Substitutions in a minibinder against a GrdX family protein

The target is a GrdX family protein from Proteinivorax.

Target sequence: MEKIIITNNSKVNDFFVKECDKENVNLKFVDSLPEVLLTARDKIHEGYKLVNHPLASSIKPYKNLFKTVVVTQSDKNLDYFSLSVMEAAINKSKDFEKDVFITPQIEEDYKLIDLEMFKGCLK

Starting binder sequence: DEAAEAYKRGLLKQIEILEDTRKRLAARPSPASKMVALFLAESVRIRRENANDDKFLRENSIPIYQ

Here is the predicted structure of the unmutated complex.
């Protein structure tokens, strides 16, 4: 089954290129958190389902703007559970803009958190 | 019931990953990384609390995510 890794995290992209078996796995790099979430939702409408929760790497009080969502082909034309989870995540993400504190080191650390959660998603 | 157990396993996996990451960030000389490590510690605490709450697990199970 094809898997698609959708991420705005350069650390995930670099890890995939260097370390991952690429058979039946494709990575789509996008520039922003909204694009990660909207791209994942589009794939669900195309017959994919979620492998991981789209907000798995979020921690308080900072909202991690770096996310990696993995989708895989579904047996269904539309996996309603995945769609429901994805829509809730998109709605929740609207609050992220209000609380973003950005320094280069915090950005680096949050990319690392997302990467490690992504590695945990791999089997 | 199986969904709740699978969800608990997922939380325990997340706790392991986040605690390892917390230790790595806390060991860095950067004050910013030490601050992020404190935020991770709070996130780990919350996940541990939820993983030990049978009512929470039954009410909030998400059937699959690793």
């Amino acid at each position: 089954m094809e898997k698609i890794i959708i991420t705005n995290n350069s650390k995930v992209n670099d890890f995939f290129v260097k370390e991952c078996d690429k058979e039946n796995v494709n990575l789509k790099f996008v520039d922003s958190l909204p694009e990660v979430l909207l791209t994942a939702r589009d794939k669900i409408h195309e017959g994919y389902k979620l492998v991981n929760h789209p907000l798995a790497s979020s921690i308080k009080p900072y909202k991690n703007l770096f996310k990696t969502v993995v989708v895989t082909q579904s047996d269904k034309n539309l996996d309603y559970f995945s769609l429901s989870v994805m829509e809730a995540a998109i709605n929740k993400s609207k609050d992220f803009e209000k609380d973003v504190f950005i320094t280069p080191q915090i950005e680096e650390d949050y990319k690392l958190i997302d990467l490690e959660m992504f590695k945990g998603c791999l089997k | 019931d199986e969904a709740a157990e699978a969800y608990k396993r997922g939380l325990l996996k997340q706790i392991e990953i986040l605690e390892d990451t917390r230790k790595r960030l806390a060991a860095r000389p950067s004050p910013a990384s030490k601050m992020v490590a404190l935020f991770l510690a709070e996130s780990v605490r919350i996940r541990r609390e939820n993983a030990n709450d049978d009512k929470f697990l039954r009410e909030n199970s998400i059937p699959i995510y690793q």

All the structures and outcomes described here are computed predictions, not measurements.

The first step changes the binder's alanine 32 to asparagine and valine 36 to histidine, and the variant likely loses heavily on binding against the starting design. In the binder's second helix, Ala32 rests on the target's Gln105, and Val36 on its Asp109 and Tyr110. The variant cannot be placed reliably, perhaps because these sites lack room for larger, polar side chains.

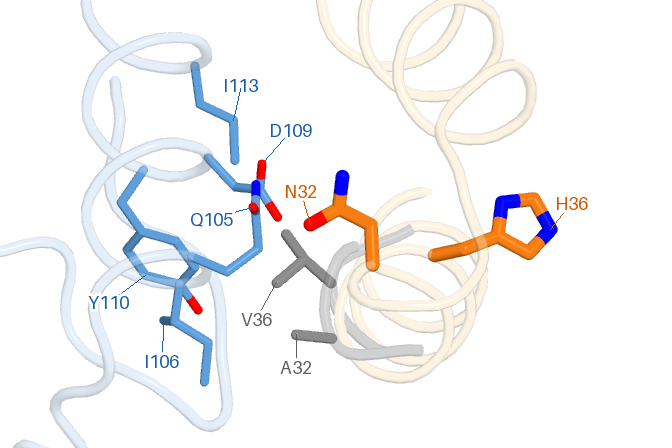
Alanine 32 to asparagine and valine 36 to histidine, overlaid on the earlier pose near target Gln105, Asp109 and Tyr110, with old side chains gray, new ones orange and target residues blue. Only one of the repeated predictions is pictured each time, with dashes for its possible hydrogen bonds; the discussion ignores those that don't recur across predictions.

With leucine 40 to serine and tyrosine 65 to aspartate, the predicted interaction is undermined. Leu40, in the second helix, packs against the target's Ile59 and Ile113, which serine only grazes. In the binder's tail, Asp65 gives up the tyrosine's contact with target His53. The pose shifts, and either loss of nonpolar surface could be responsible.

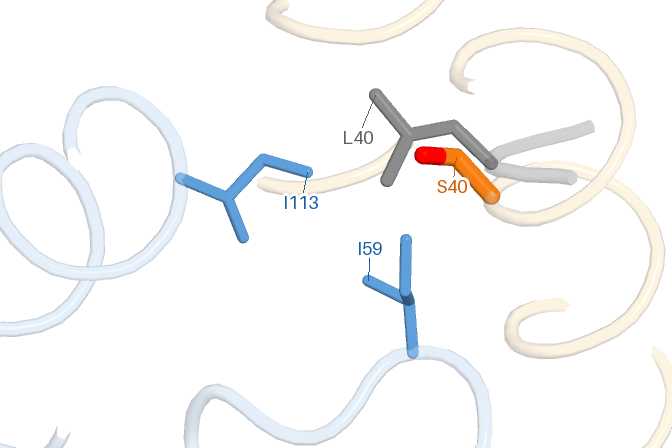
Leucine 40 to serine, beside target Ile59 and Ile113.

Given arginine 24 to tyrosine and serine 33 to threonine, the binder is predicted to underperform the running best, still the starting design, by a wide margin. Arg24, in the first helix, lies on the target's Leu112 and forms a salt bridge with its Glu116. Ser33, in the second, hydrogen bonds to target Gln105 and Asp109. No convincing pose emerges; tyrosine cannot supply the charge, and threonine's extra methyl may crowd its site.

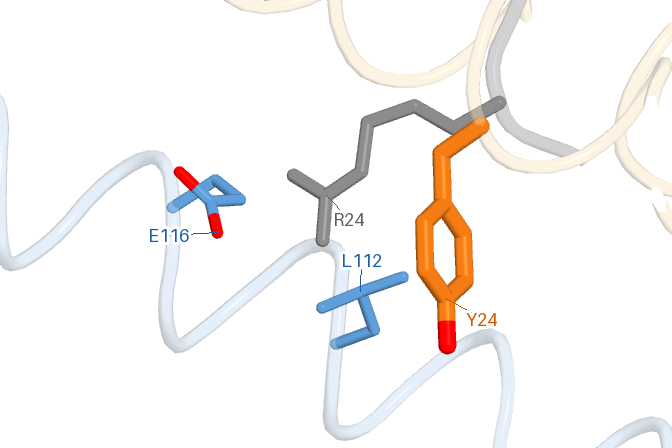
Arginine 24 to tyrosine, overlaid on the earlier pose near target Leu112 and Glu116.

It would seem that glutamine 14 to tyrosine with isoleucine 17 to histidine leaves predicted affinity much lower. Both original first-helix residues pack on the target's Met117, and Ile17 also meets its Glu116. The variant has no dependable placement, so poorly fitting rings are only a possible explanation.

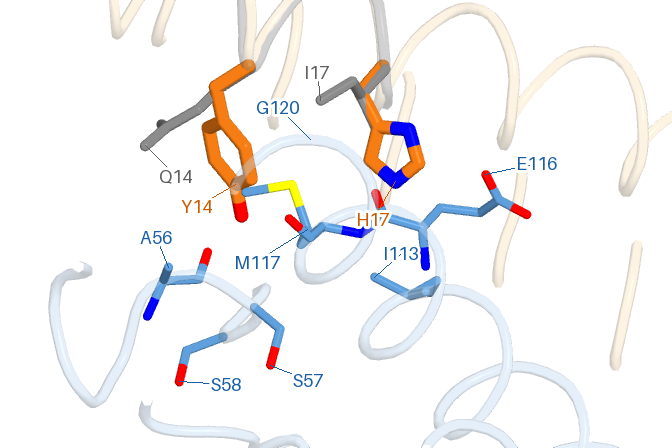
Glutamine 14 to tyrosine and isoleucine 17 to histidine, overlaid on the earlier pose near target Glu116, Met117 and Gly120.

Following leucine 25 to tyrosine and serine 33 to tyrosine, the binder is expected to bind far less tightly. Leu25, in the first helix, leans on the same target Asp109 that Ser33 hydrogen bonds to. Two large rings may overfill this spot, and the model finds no secure pose.

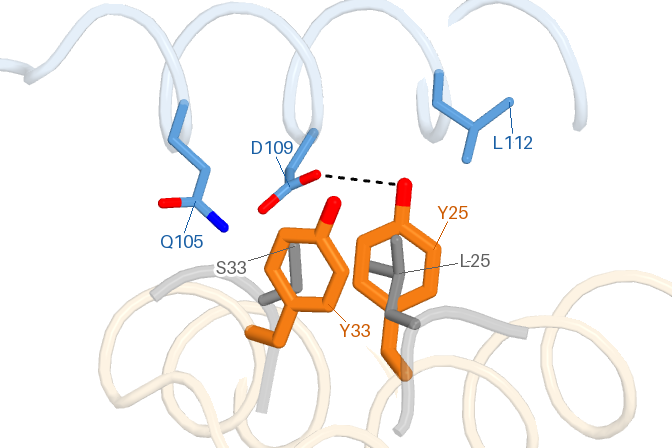
Leucine 25 and serine 33 each changed to tyrosine, with target Gln105, Asp109 and Leu112.

Against the running best, arginine 47 to proline with proline 63 to alanine likely loses on binding. Arg47, in the second helix, hydrogen bonds to the backbone of target Ala56, while Pro63 in the tail packs on target Phe81. Neither replacement keeps a steady contact, and binder Ser43 loses target Ile59. Proline may also distort the helix.

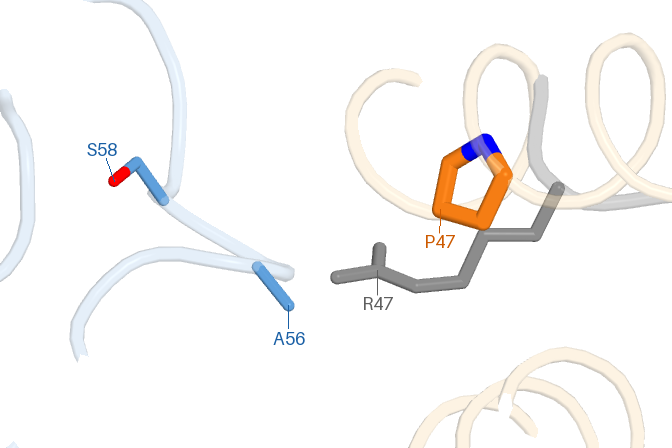
Arginine 47 to proline, near target Ala56 and Ser58.

With leucine 25 to phenylalanine and phenylalanine 39 to leucine, the modelled interaction is severely undermined. A ring now occupies the position beside target Asp109, while the second helix loses the ring that lay against target Pro61 and Tyr62. No reliable pose remains to separate the effects.

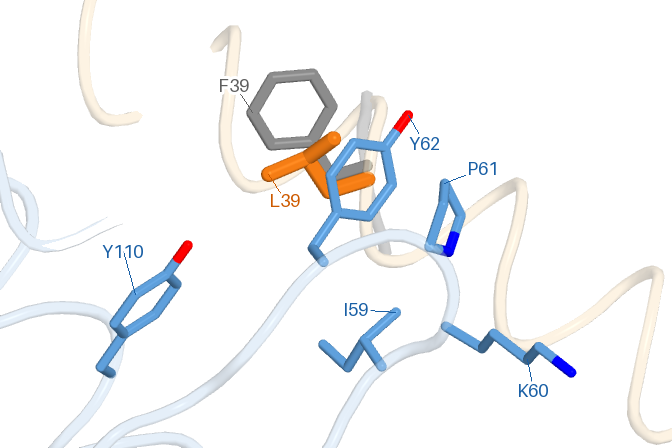
Phenylalanine 39 to leucine, near target Pro61, Tyr62 and Tyr110.

Carrying isoleucine 17 to leucine and serine 33 to tyrosine, the binder is predicted to fall far short of the running best. Its placement is uncertain. Leucine keeps a nonpolar group for target Met117, so suspicion falls more on tyrosine displacing the small hydroxyl that served target Gln105 and Asp109, though neither substitution is tested alone.

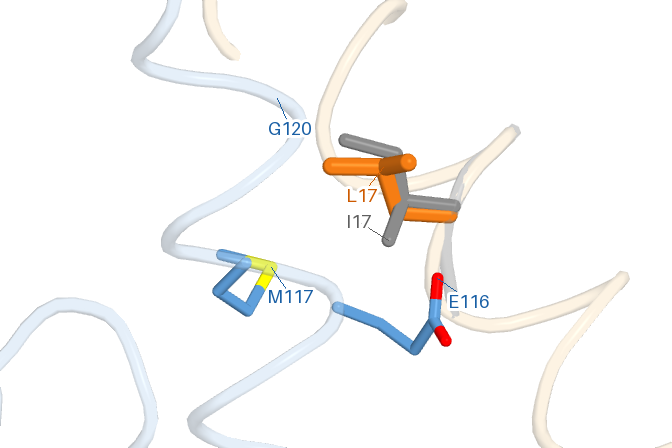
Isoleucine 17 to leucine, overlaid on the earlier pose near target Glu116, Met117 and Gly120.

Isoleucine 17 to aspartate with leucine 18 to methionine would seem to leave computed affinity much lower. These first-helix neighbors both cover the target's Met117. There is no trustworthy pose, but aspartate would remove nonpolar packing and could be repelled by the target's Glu116.

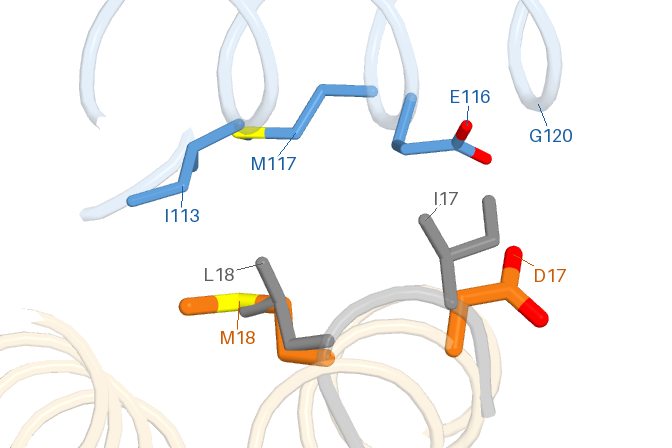
Isoleucine 17 to aspartate and leucine 18 to methionine, with target Ile113, Glu116 and Met117.

Following leucine 25 to proline and tyrosine 65 to histidine, the binder is predicted to bind much less tightly. It no longer settles into a clear pose. Proline could break the helix where Leu25 meets target Asp109, and histidine offers a smaller ring to target His53.

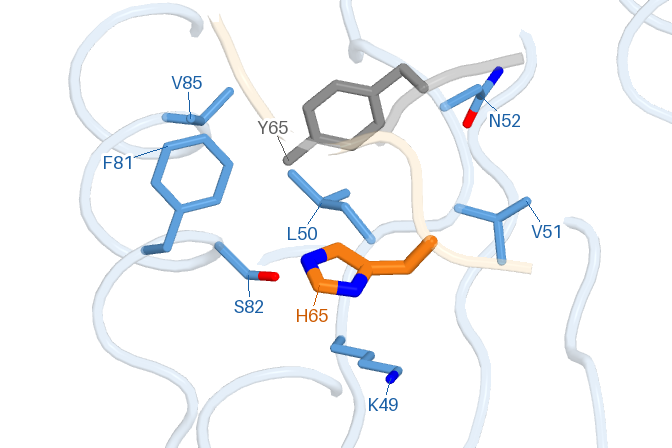
Tyrosine 65 to histidine, overlaid on the earlier pose near target Val51, Asn52 and Phe81.

Against the running best, leucine 25 to histidine with glutamine 66 to histidine likely loses badly on binding. The variant cannot be positioned with confidence. The terminal Gln66 only brushes target Val51, which makes Leu25, against target Asp109, the likelier sensitive site. Every ring tried there has accompanied a large loss.

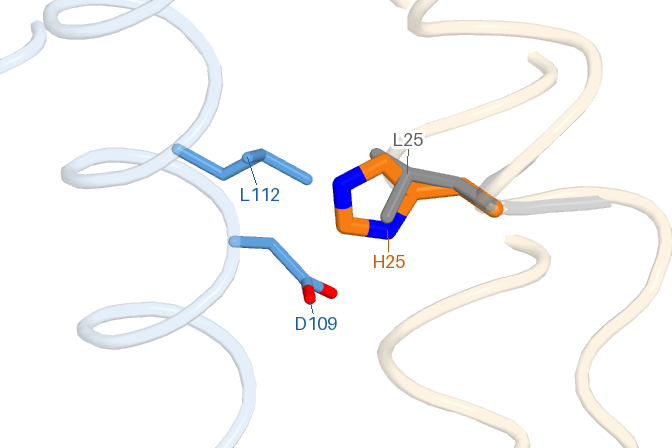
Leucine 25 to histidine, overlaid on the earlier pose near target Asp109 and Leu112.

With arginine 24 to threonine and arginine 28 to methionine, the predicted interaction is greatly weakened. Arg24 pairs with the target's Glu116, and Arg28, in the loop between the binder's helices, pairs with its Asp109. Removing both positive charges from this acidic face plausibly explains why no firm pose is found.

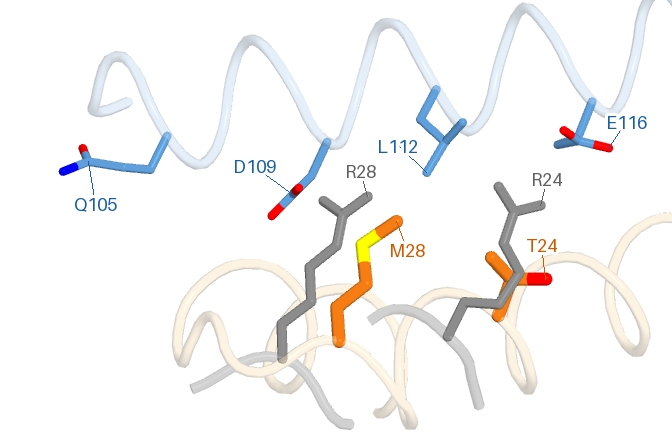
Arginine 24 to threonine and arginine 28 to methionine, with target Asp109, Leu112 and Glu116.

Given arginine 28 to tyrosine and arginine 47 to alanine, the binder is expected to underperform the running best substantially. Tyrosine cannot make the salt bridge to target Asp109, nor alanine the side-chain hydrogen bond to target Ala56. The pose is unresolved, leaving each one's share unknown.

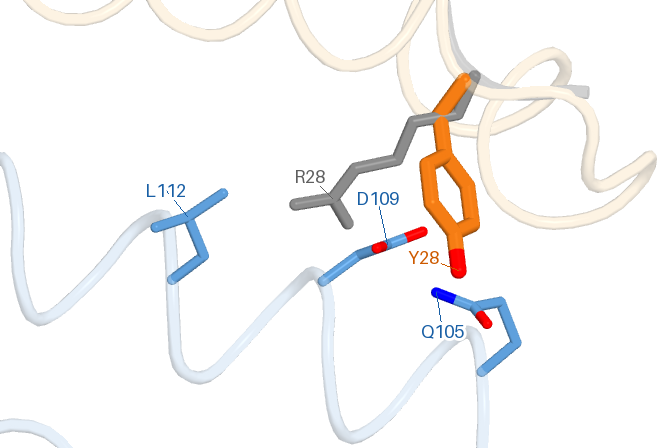
Arginine 28 to tyrosine, overlaid on the earlier pose near target Gln105, Asp109 and Leu112.

It would seem that isoleucine 17 to serine with arginine 28 to valine leaves predicted affinity far lower. Serine offers little to cover target Met117, and valine has no charge for target Asp109. Either could account for the lack of a credible pose.

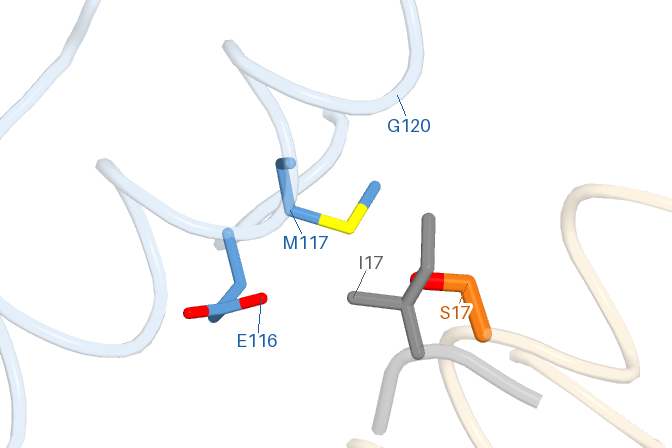
Isoleucine 17 to serine, near target Glu116, Met117 and Gly120.

Following threonine 21 to valine and serine 61 to alanine, the binder is predicted to bind more tightly, and it becomes the running best. Thr21, in the first helix, packs on target Leu112. Valine swaps the hydroxyl for a methyl, keeps that contact and adds target Glu116, suggesting that a nonpolar group suits the site. Position 61 in the tail makes no steady contact either way, but neighboring Ile62 gains target His53, so both substitutions may contribute.

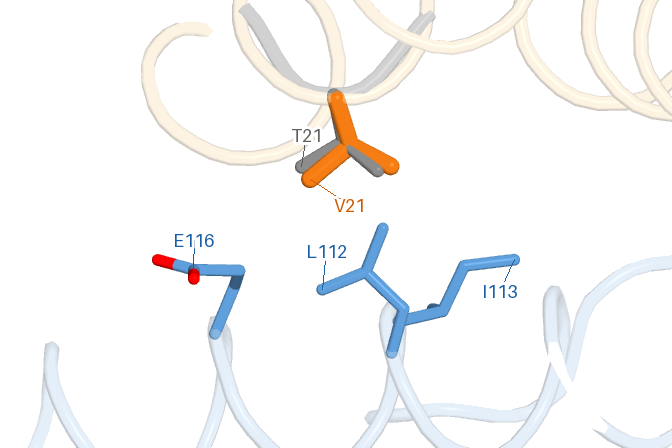
Threonine 21 to valine, with target Leu112, Ile113 and Glu116.

Against this running best, phenylalanine 39 to glutamate with arginine 47 to leucine likely ties on binding, and neither is kept. Glu39 trades packing on target Pro61 and Tyr62 for a hydrogen bond to target Tyr110. Leu47 trades the hydrogen bond to target Ala56 for packing on target Ile59. The new contacts may offset the old, so neither original residue appears indispensable.

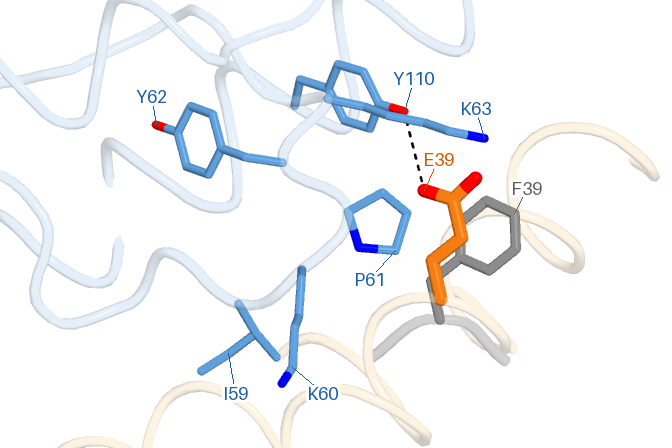
Phenylalanine 39 to glutamate, near target Pro61, Tyr62 and Tyr110.

With alanine 3 to glutamate and isoleucine 64 to leucine, the modelled interaction is reinforced, and both are carried forward. Position 3, early in the first helix, has no lasting target contact before or after. In the tail, Ile64 packs on target Asn52 and His53, whereas leucine only skims target Val51 and His53. The contacts do not explain the gain.

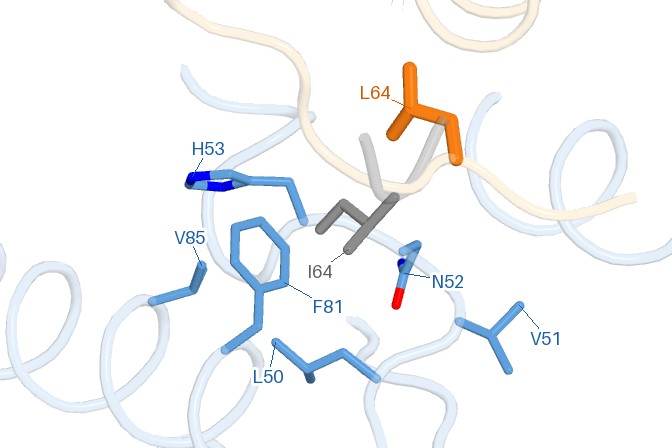
Isoleucine 64 to leucine, near target Val51, Asn52 and His53.

Given leucine 40 to isoleucine and isoleucine 46 to threonine, both in the second helix, the binder is predicted to outperform the running best and replaces it. Ile40 keeps target Ile113 but releases target Ile59, which binder Leu18 now contacts. Binder Leu64 also gains target Leu50. Position 46 makes no steady contact with either side chain. The nonpolar patch may repack more favorably, though neither substitution can take sole credit.

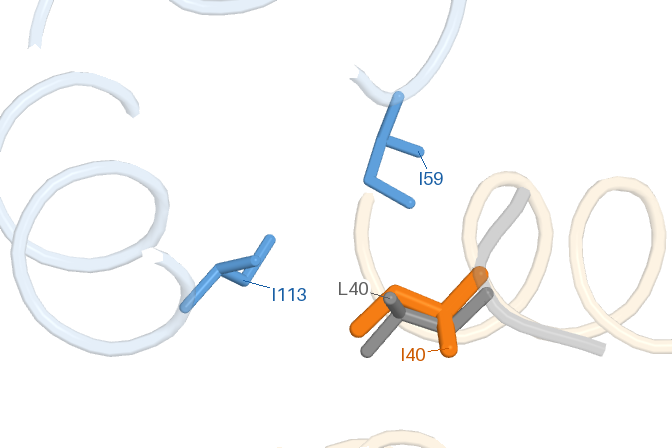
Leucine 40 to isoleucine, beside target Ile59 and Ile113.

Methionine 35 to valine with isoleucine 40 to methionine would seem to leave predicted affinity much lower, and the running best stands. Met35, in the second helix, packs on target Ile106, a contact the shorter valine loses. Met40 touches target Ile59 as well as Ile113, but binder Leu18 loses Ile59. Either the uncovered Ile106 or the altered packing could be at fault.

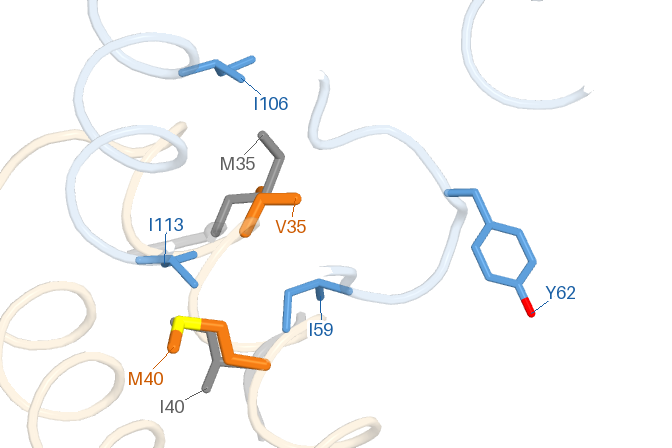
Methionine 35 to valine and isoleucine 40 to methionine, with target Ile59, Ile106 and Ile113.

The best design overall carries Glu3, Val21, Ile40, Thr46, Ala61 and Leu64. It has a confidently modelled interface and is predicted to bind far better than the starting design.

Final binder sequence: DEEAEAYKRGLLKQIEILEDVRKRLAARPSPASKMVALFIAESVRTRRENANDDKFLRENAIPLYQ

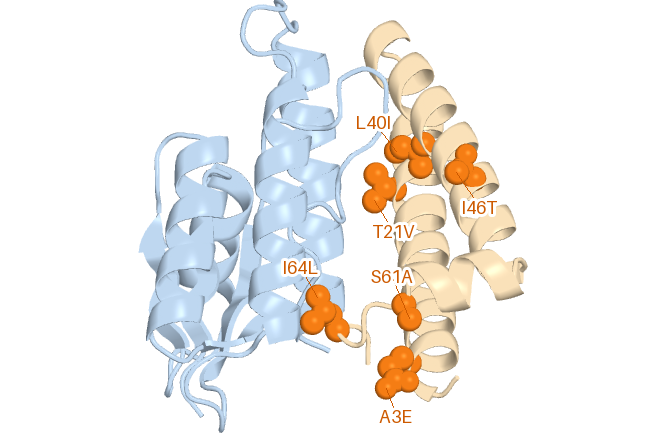
The final complex, with the target pale blue, the binder pale orange and side chains that differ from the start as orange spheres.

The predictions favor a binder that meets the target's helix from Gln105 to Gly120 with both charge and close nonpolar packing. Binder Arg24 and Arg28 pair with target Glu116 and Asp109, and the small Ser33 hydrogen bonds to target Gln105 and Asp109. Aliphatic side chains supply the packing: Ile17 and Leu18 on target Met117, Val21 on Leu112, Leu25 on Asp109, Met35 and Val36 on Ile106, and Ile40 on Ile113. Along the target's neighboring loop, binder positions 39 and 47 accept a joint exchange of polar and nonpolar contacts, while the tail's Ile62 and Leu64 rest on target His53, and Pro63 on Phe81.

The predictions argue against neutralizing Arg24 or Arg28, enlarging positions 32, 33 and 36, placing rings at 25, putting polar residues at 17 or 40, shortening Met35, and introducing proline into the helices. Because every step pairs substitutions, these preferences are inferences, best supported where several variants agree, as at 17, 24, 25, 28 and 33.